Engineer: The target, a DNA-binding response regulator from Chloroflexota, or possibly one domain of it, is MTPALNVVIVDDEPTLAVVMRMLILQEWPHAEVSLFTSPDDLQTGLLEVPAESVVLMDRRLGGMDSYSAIAELLGSRPDLRVVMLSASLGPEEVASARAAGAVAAYEKPGGINAWHQLFAAVMSSAVDA

The starting 63-residue minibinder is MKLTEKEKKEKLAEMLKQLKKNVDDMYLEELRRNGKLSKKWKEIFDKAAKKMKKMFIEYLEEQ

Predicted complex (target, then binder):
Amino acid sequence: MTPALNVVIVDDEPTLAVVMRMLILQEWPHAEVSLFTSPDDLQTGLLEVPAESVVLMDRRLGGMDSYSAIAELLGSRPDLRVVMLSASLGPEEVASARAAGAVAAYEKPGGINAWHQLFAAVMSSAVDA
Amino acid sequence: MKLTEKEKKEKLAEMLKQLKKNVDDMYLEELRRNGKLSKKWKEIFDKAAKKMKKMFIEYLEEQ
């Protein structure tokens, strides 16, 4: 029996966060997906976040870039795997995300196929390598 | 085009059936977790489902 896939979404746009959860569960119906809408919301629920969860962190949270939030999270929970998502992504944003400790950064796509490919990349062992 | 109009309709119906199940599960999970389904979260789930339906339609139009 394969261990449950644990995904955490941190995004202050709750409608999109629910869309992402629905898309994930459509392809991985046994995944556990948690939603947090702010850094404070995540901090409050952090003890309930399973070990080695994949965290999909929006670049903008509360009107600020999330780089310091990513670094702070990994400082307290180095077991988590953080992937940054952004509406607009260039090389500088990728570099900043990696410097903060994210294992990857992706631009938020607009279509179902592109979302599926993004989530497949996030879930696969290729992201681990 | 790889898909006929009939095949697109059949795929859409299947995708919407799965979407309804996912939405119903989210309603039940919220009720279980908080003892009631808040109006705010119900509206968020409904908006998300509407957005998902639009994405399914646009995807199939490209097939």

Where do they meet?

Analyst: Two binder helices cover a largely hydrophobic target patch: helical P14, T15, V18, V19, M22 and L23, with I112 and N113 alongside. Binder E29 forms a salt bridge with target R21. All structures and outcomes here are computed, not measured.

Engineer: What about I to L at position 44 and Y to L at 59, in the binder's second helix?

Analyst: That candidate is far inferior by the score. I44 originally meets target P14, and Y59 meets target I112 and N113. No reliable pose emerges, and neither edit can be singled out.

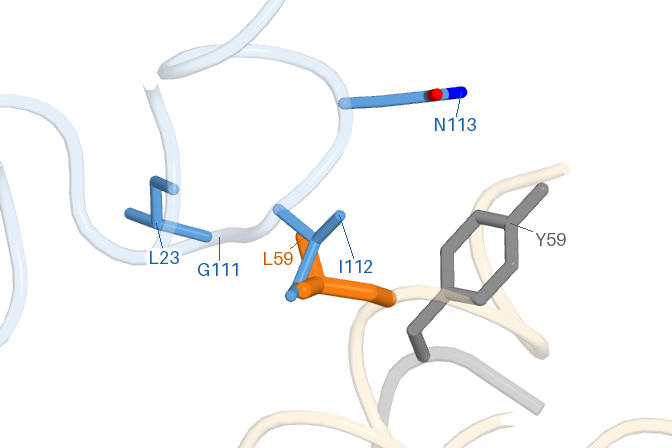
Y to L at 59, overlaid on the earlier pose near target I112 and N113, with the old side chain gray, the new orange and target residues blue. The close-ups each come from a single predicted structure, whose polar contacts are dashed; some don't hold up in repeat predictions, and the text doesn't count them.

Engineer: And N to D at 22 with L to A at 28, in the first helix?

Analyst: Superior by the score, so this becomes the running best. N22 only grazes target M22, L25 and Q26, while D22 and both residues at 28 lack lasting contact. Binder A48 loses target M22, so contacts don't explain the gain.

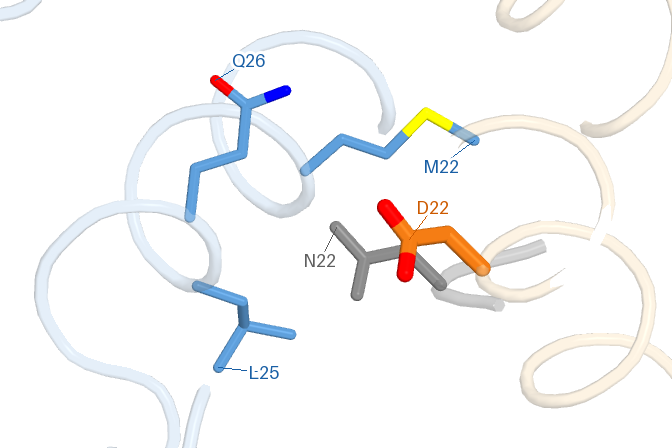
N to D at 22, with target M22, L25 and Q26.

Engineer: A to V at 48 and M to Q at 52?

Analyst: By the score, far inferior. A48 sits against target V18, and M52 spans target V19, M22 and L23. The candidate has no dependable pose. Valine may crowd the interface, or polar glutamine may suit that hydrophobic surface poorly.

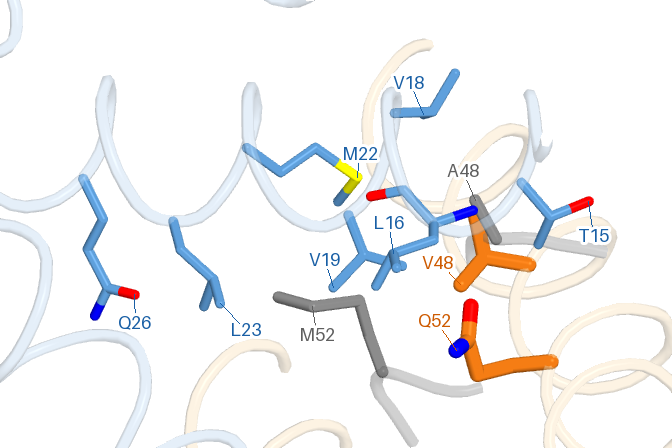
A to V at 48 and M to Q at 52, near target V18, V19, M22 and L23.

Engineer: E to L at 29, plus F to W at 45?

Analyst: This pair is far inferior by the score. Leucine gives up the salt bridge to target R21, while tryptophan keeps phenylalanine's contact with target V18. Either the lost charge or the larger ring could matter.

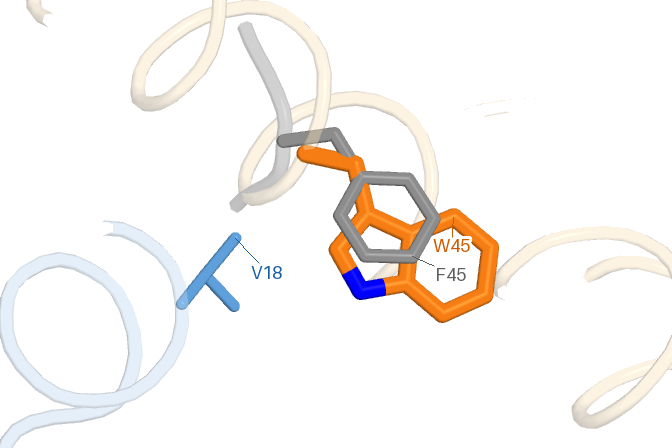
F to W at 45, beside target V18.

Engineer: How about K to H at 51 and M to Y at 55?

Analyst: Inferior by the score. Histidine trades lysine's contact with target V19 for a brush with T15. Tyrosine keeps target I112, adds L23 and hydrogen-bonds to H116. The first helix gains contacts too, but binder M52 loses target V19 and binder F56 loses target I112, suggesting the ring disturbs its neighbors.

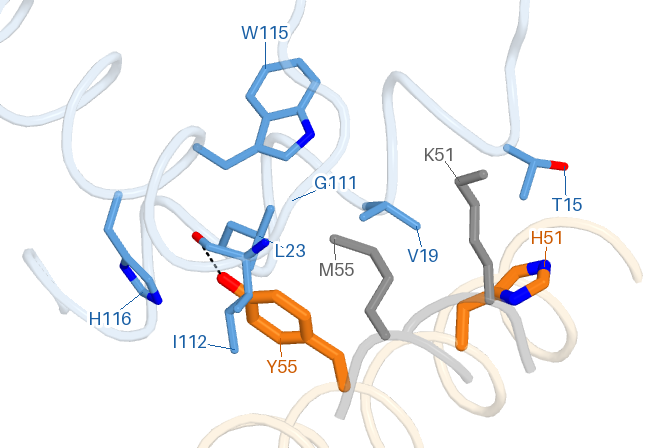
M to Y at 55 and K to H at 51, near target T15, V19, L23, I112 and H116.

Engineer: K to M at 51 with Y to D at 59?

Analyst: The result is inferior by the score. Methionine extends from target V19 to T15 and L16, and aspartate adds hydrogen bonds to the target backbone at I112 and N113. However, the binder shifts, its M26, E29 and F45 losing target M22, R21 and V18 respectively. Those losses may outweigh the gains.

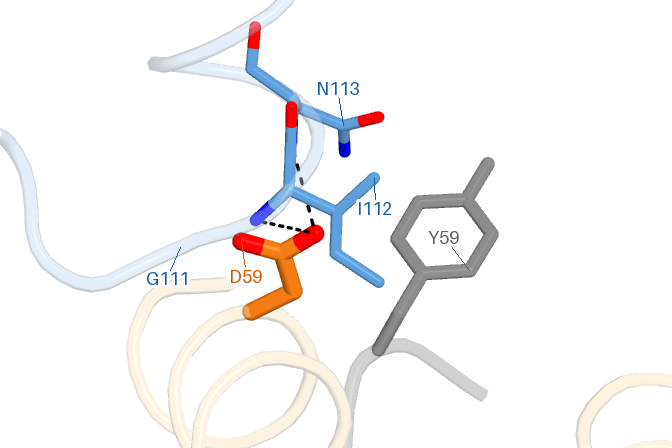
Y to D at 59, with target G111, I112 and N113.

Engineer: V to A at 23, again with K to M at 51?

Analyst: Far inferior by the score. Position 23 skims target M22 before and after, and 51 stays on target V19, so the contacts offer no explanation.

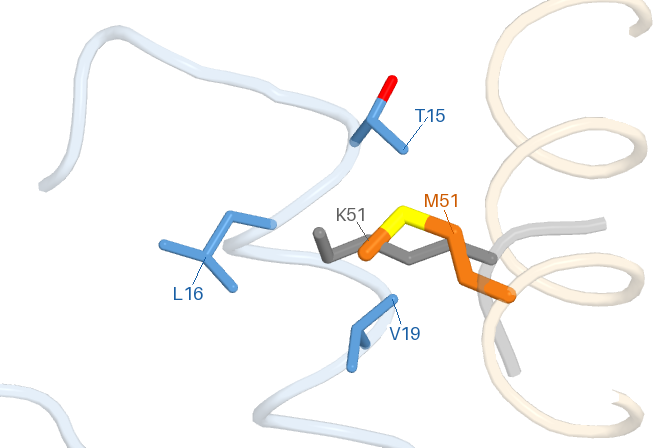
K to M at 51, with target T15, L16 and V19.

Engineer: E to K at 29, M to E at 52 and 55, and Y to F at 59?

Analyst: Together they are far inferior by the score, with no trustworthy pose. Lysine would face the like charge of target R21, and glutamates replace the methionines covering target V19, M22, L23 and I112. Burying charge there is probably costly.

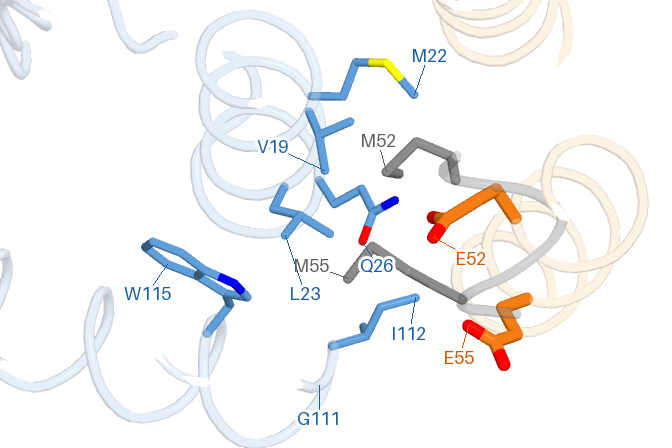
M to E at 52 and 55, near target V19, M22, L23 and I112.

Engineer: M to L at 52 and F to T at 56?

Analyst: This one is inferior by the score. Leucine holds target M22 and L23 but loses V19, and threonine hardly reaches target I112, which phenylalanine rests against. Methionine's reach may matter at 52.

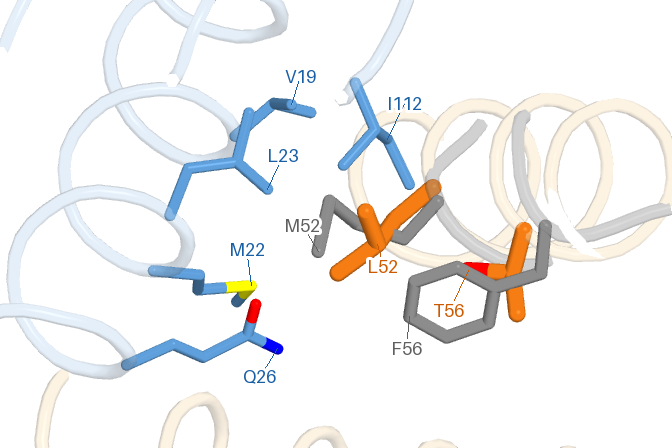
M to L at 52 and F to T at 56, near target V19, M22, L23 and I112.

Engineer: L to F at 19, E to D at 29, M to K at 55 and Y to F at 59?

Analyst: By the score, that set is far inferior, and its placement is uncertain. The original residues touch target M22, R21, I112 and N113. A charge beside target I112 is one plausible cause among several.

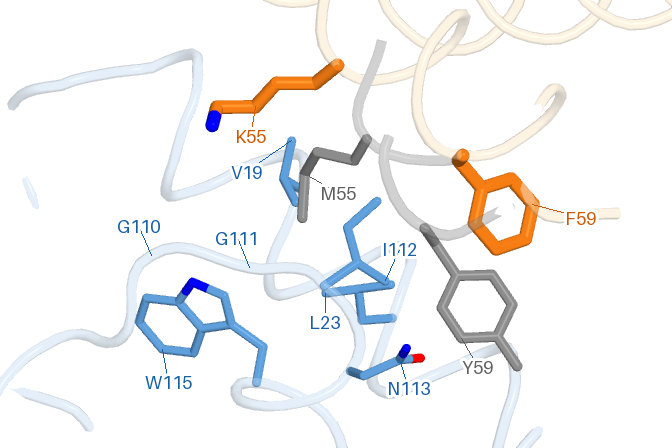
M to K at 55 and Y to F at 59, near target I112 and N113.

Engineer: L to I at 31 with K to M at 51?

Analyst: This candidate is superior by the score and becomes the running best. Position 31 has no stable target contact either way. Methionine keeps target V19 without lysine's charge, which may suit it, though the same edit appears in inferior candidates. The salt bridge to target R21 disappears, so it seems dispensable.

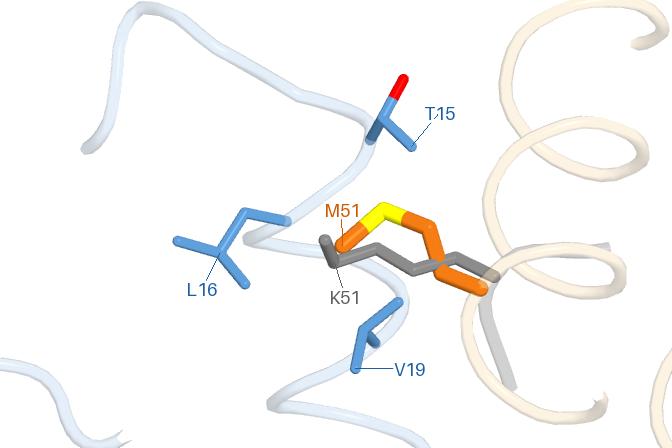
K to M at 51, alongside target T15, L16 and V19.

Engineer: M to R at 15, K to E at 50, F to I at 56 and Y to E at 59?

Analyst: About level by the score, so the running best stands. Arginine newly grazes target I112, isoleucine loosens the contact there, and E59 keeps it but drops target N113. Position 50 stays uninvolved, while binder M55 gains target G111. Aromatic rings at 56 and 59 appear optional.

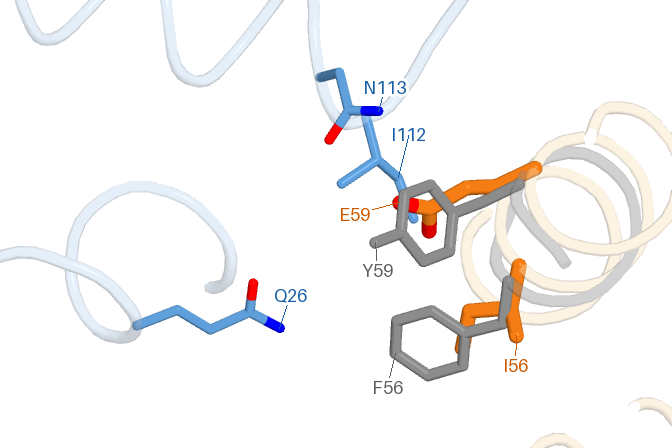
Y to E at 59 and F to I at 56, near target I112 and N113.

Engineer: V to L at 23, I to A at 44, A to H at 48 and M to L at 51?

Analyst: The combination is far inferior by the score and yields no convincing pose. Alanine offers less to target P14, and histidine may be too large against target V18, but neither is isolated.

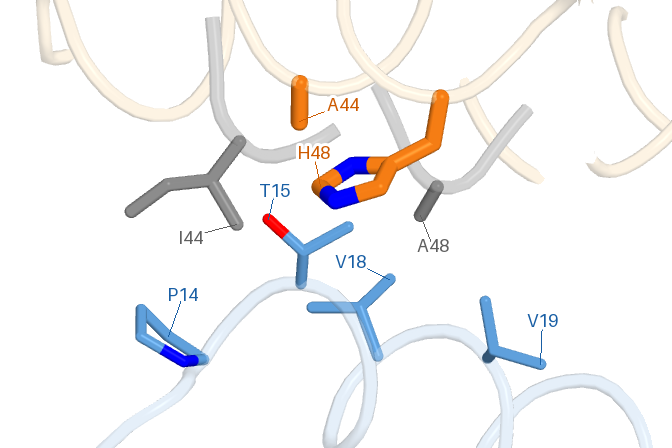
A to H at 48 and I to A at 44, overlaid on the earlier pose near target P14 and V18.

Engineer: K to L at 47 and M to F at 55?

Analyst: Far inferior by the score. Leucine firms up a faint contact with target T15, and phenylalanine adds target V19 and L23 to I112. Yet binder M52 loses target V19, as it does with tyrosine at 55. A ring here may compete with M52 for space.

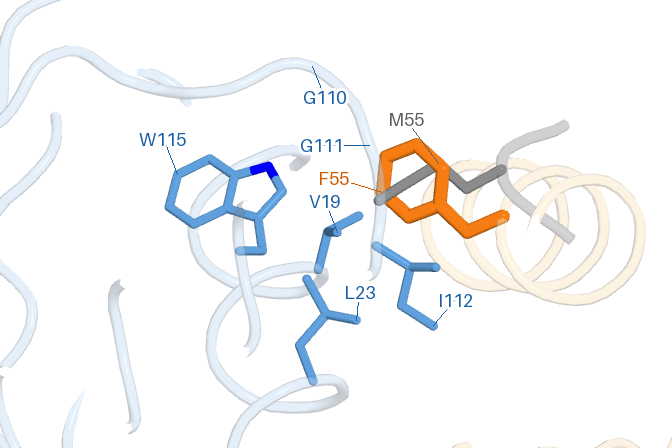
M to F at 55, near target V19, L23 and I112.

Engineer: I to L at 44, K to F at 47, A to V at 48 and M to E at 52?

Analyst: These come out far inferior by the score, with no settled pose. They alter the face covering target P14, T15, V18, V19, M22 and L23. Crowding at 48 or buried charge at 52 could be responsible.

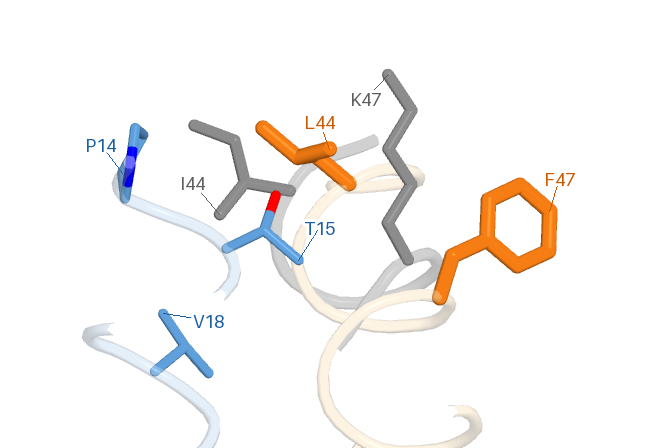
I to L at 44 and K to F at 47, overlaid on the earlier pose near target P14, T15 and V18.

Engineer: W to I at 41, A to G at 49, K to E at 50 and F to I at 56?

Analyst: Superior by the score, and all four enter the running best. Position 41 lets go of target P14, 56 eases off target I112, and 49 and 50 stay uninvolved. Binder M55 gains target G111. The edits at 50 and 56 also occur in a level candidate, so the cause remains unclear.

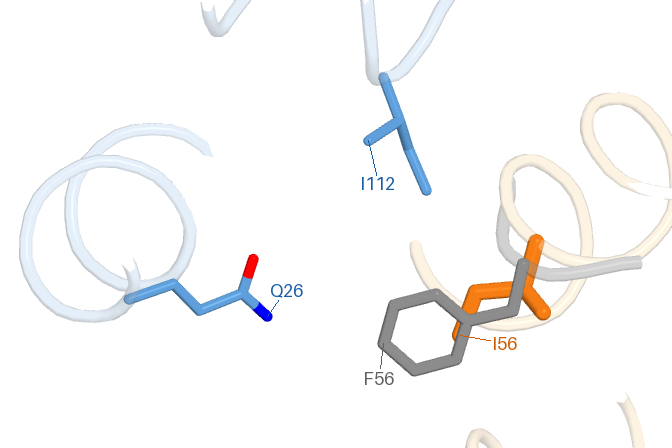
F to I at 56, with target Q26 and I112.

Engineer: K to E at 40 and I to P at 41?

Analyst: They are far inferior by the score. Neither position holds the target before or after, but proline may distort the second helix. The binder moves, gaining first-helix contacts while its F45 and A48 lose target V18 and its M26 loses target M22.

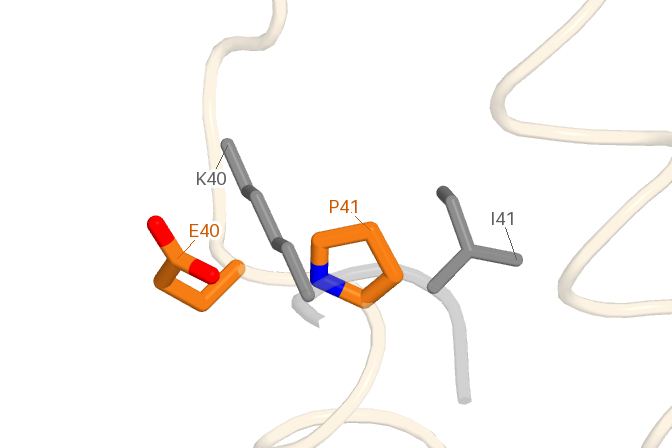
K to E at 40 and I to P at 41, with no target residue near enough to draw.

Engineer: F to Y at 45 and M to F at 51?

Analyst: Essentially tied by the score, so neither is kept. Tyrosine retains target V18, and phenylalanine keeps target V19 but loses L16. Both rings seem tolerated.

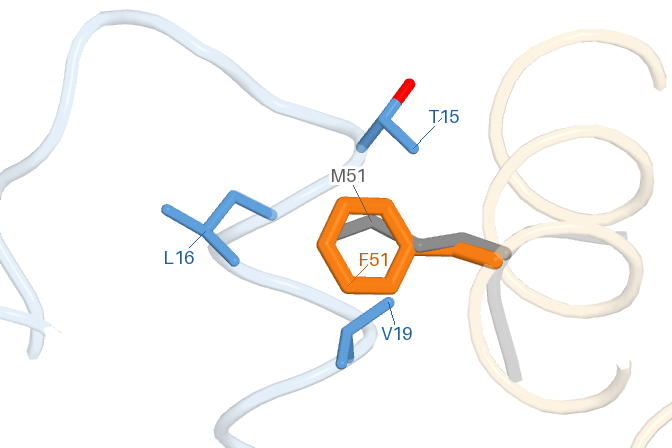
M to F at 51, near target T15, L16 and V19.

Engineer: Which design comes out on top?

Analyst: The one carrying D22, A28, I31, I41, G49, E50, M51 and I56. It is far superior to the start by the score, with a confidently predicted interface: MKLTEKEKKEKLAEMLKQLKKDVDDMYAEEIRRNGKLSKKIKEIFDKAGEMMKKMIIEYLEEQ

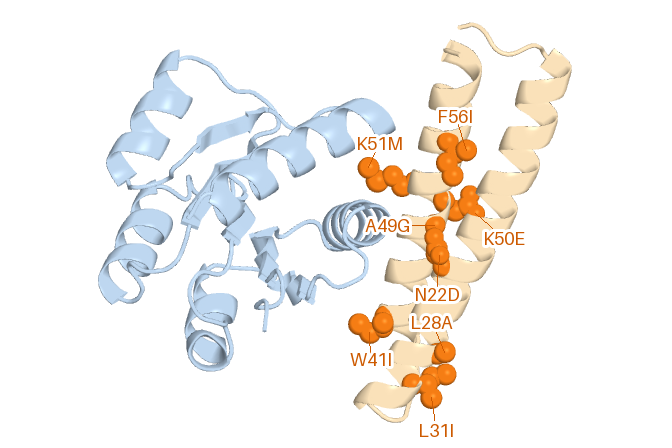
The final complex, target pale blue and binder pale orange, with side chains differing from the start as orange spheres.

Engineer: What does this target want from a binder?

Analyst: The predictions favor a mostly hydrophobic face, with the caveat that edits always come in groups. Binder I44 covers target P14, while binder M26, F45 and small A48 surround target V18, with room for tyrosine at 45. Flexible methionines line the rest: 51 on target L16 and V19, 52 on target V19, M22 and L23, and 55 on target G111 and I112. Binder K47 and Y59 flank them at target T15 and N113, with 59 apparently tolerating glutamate. The predictions weigh against bulk at 48, polar residues at 52, rings or charges at 55, proline at 41, and new contacts that displace the central packing.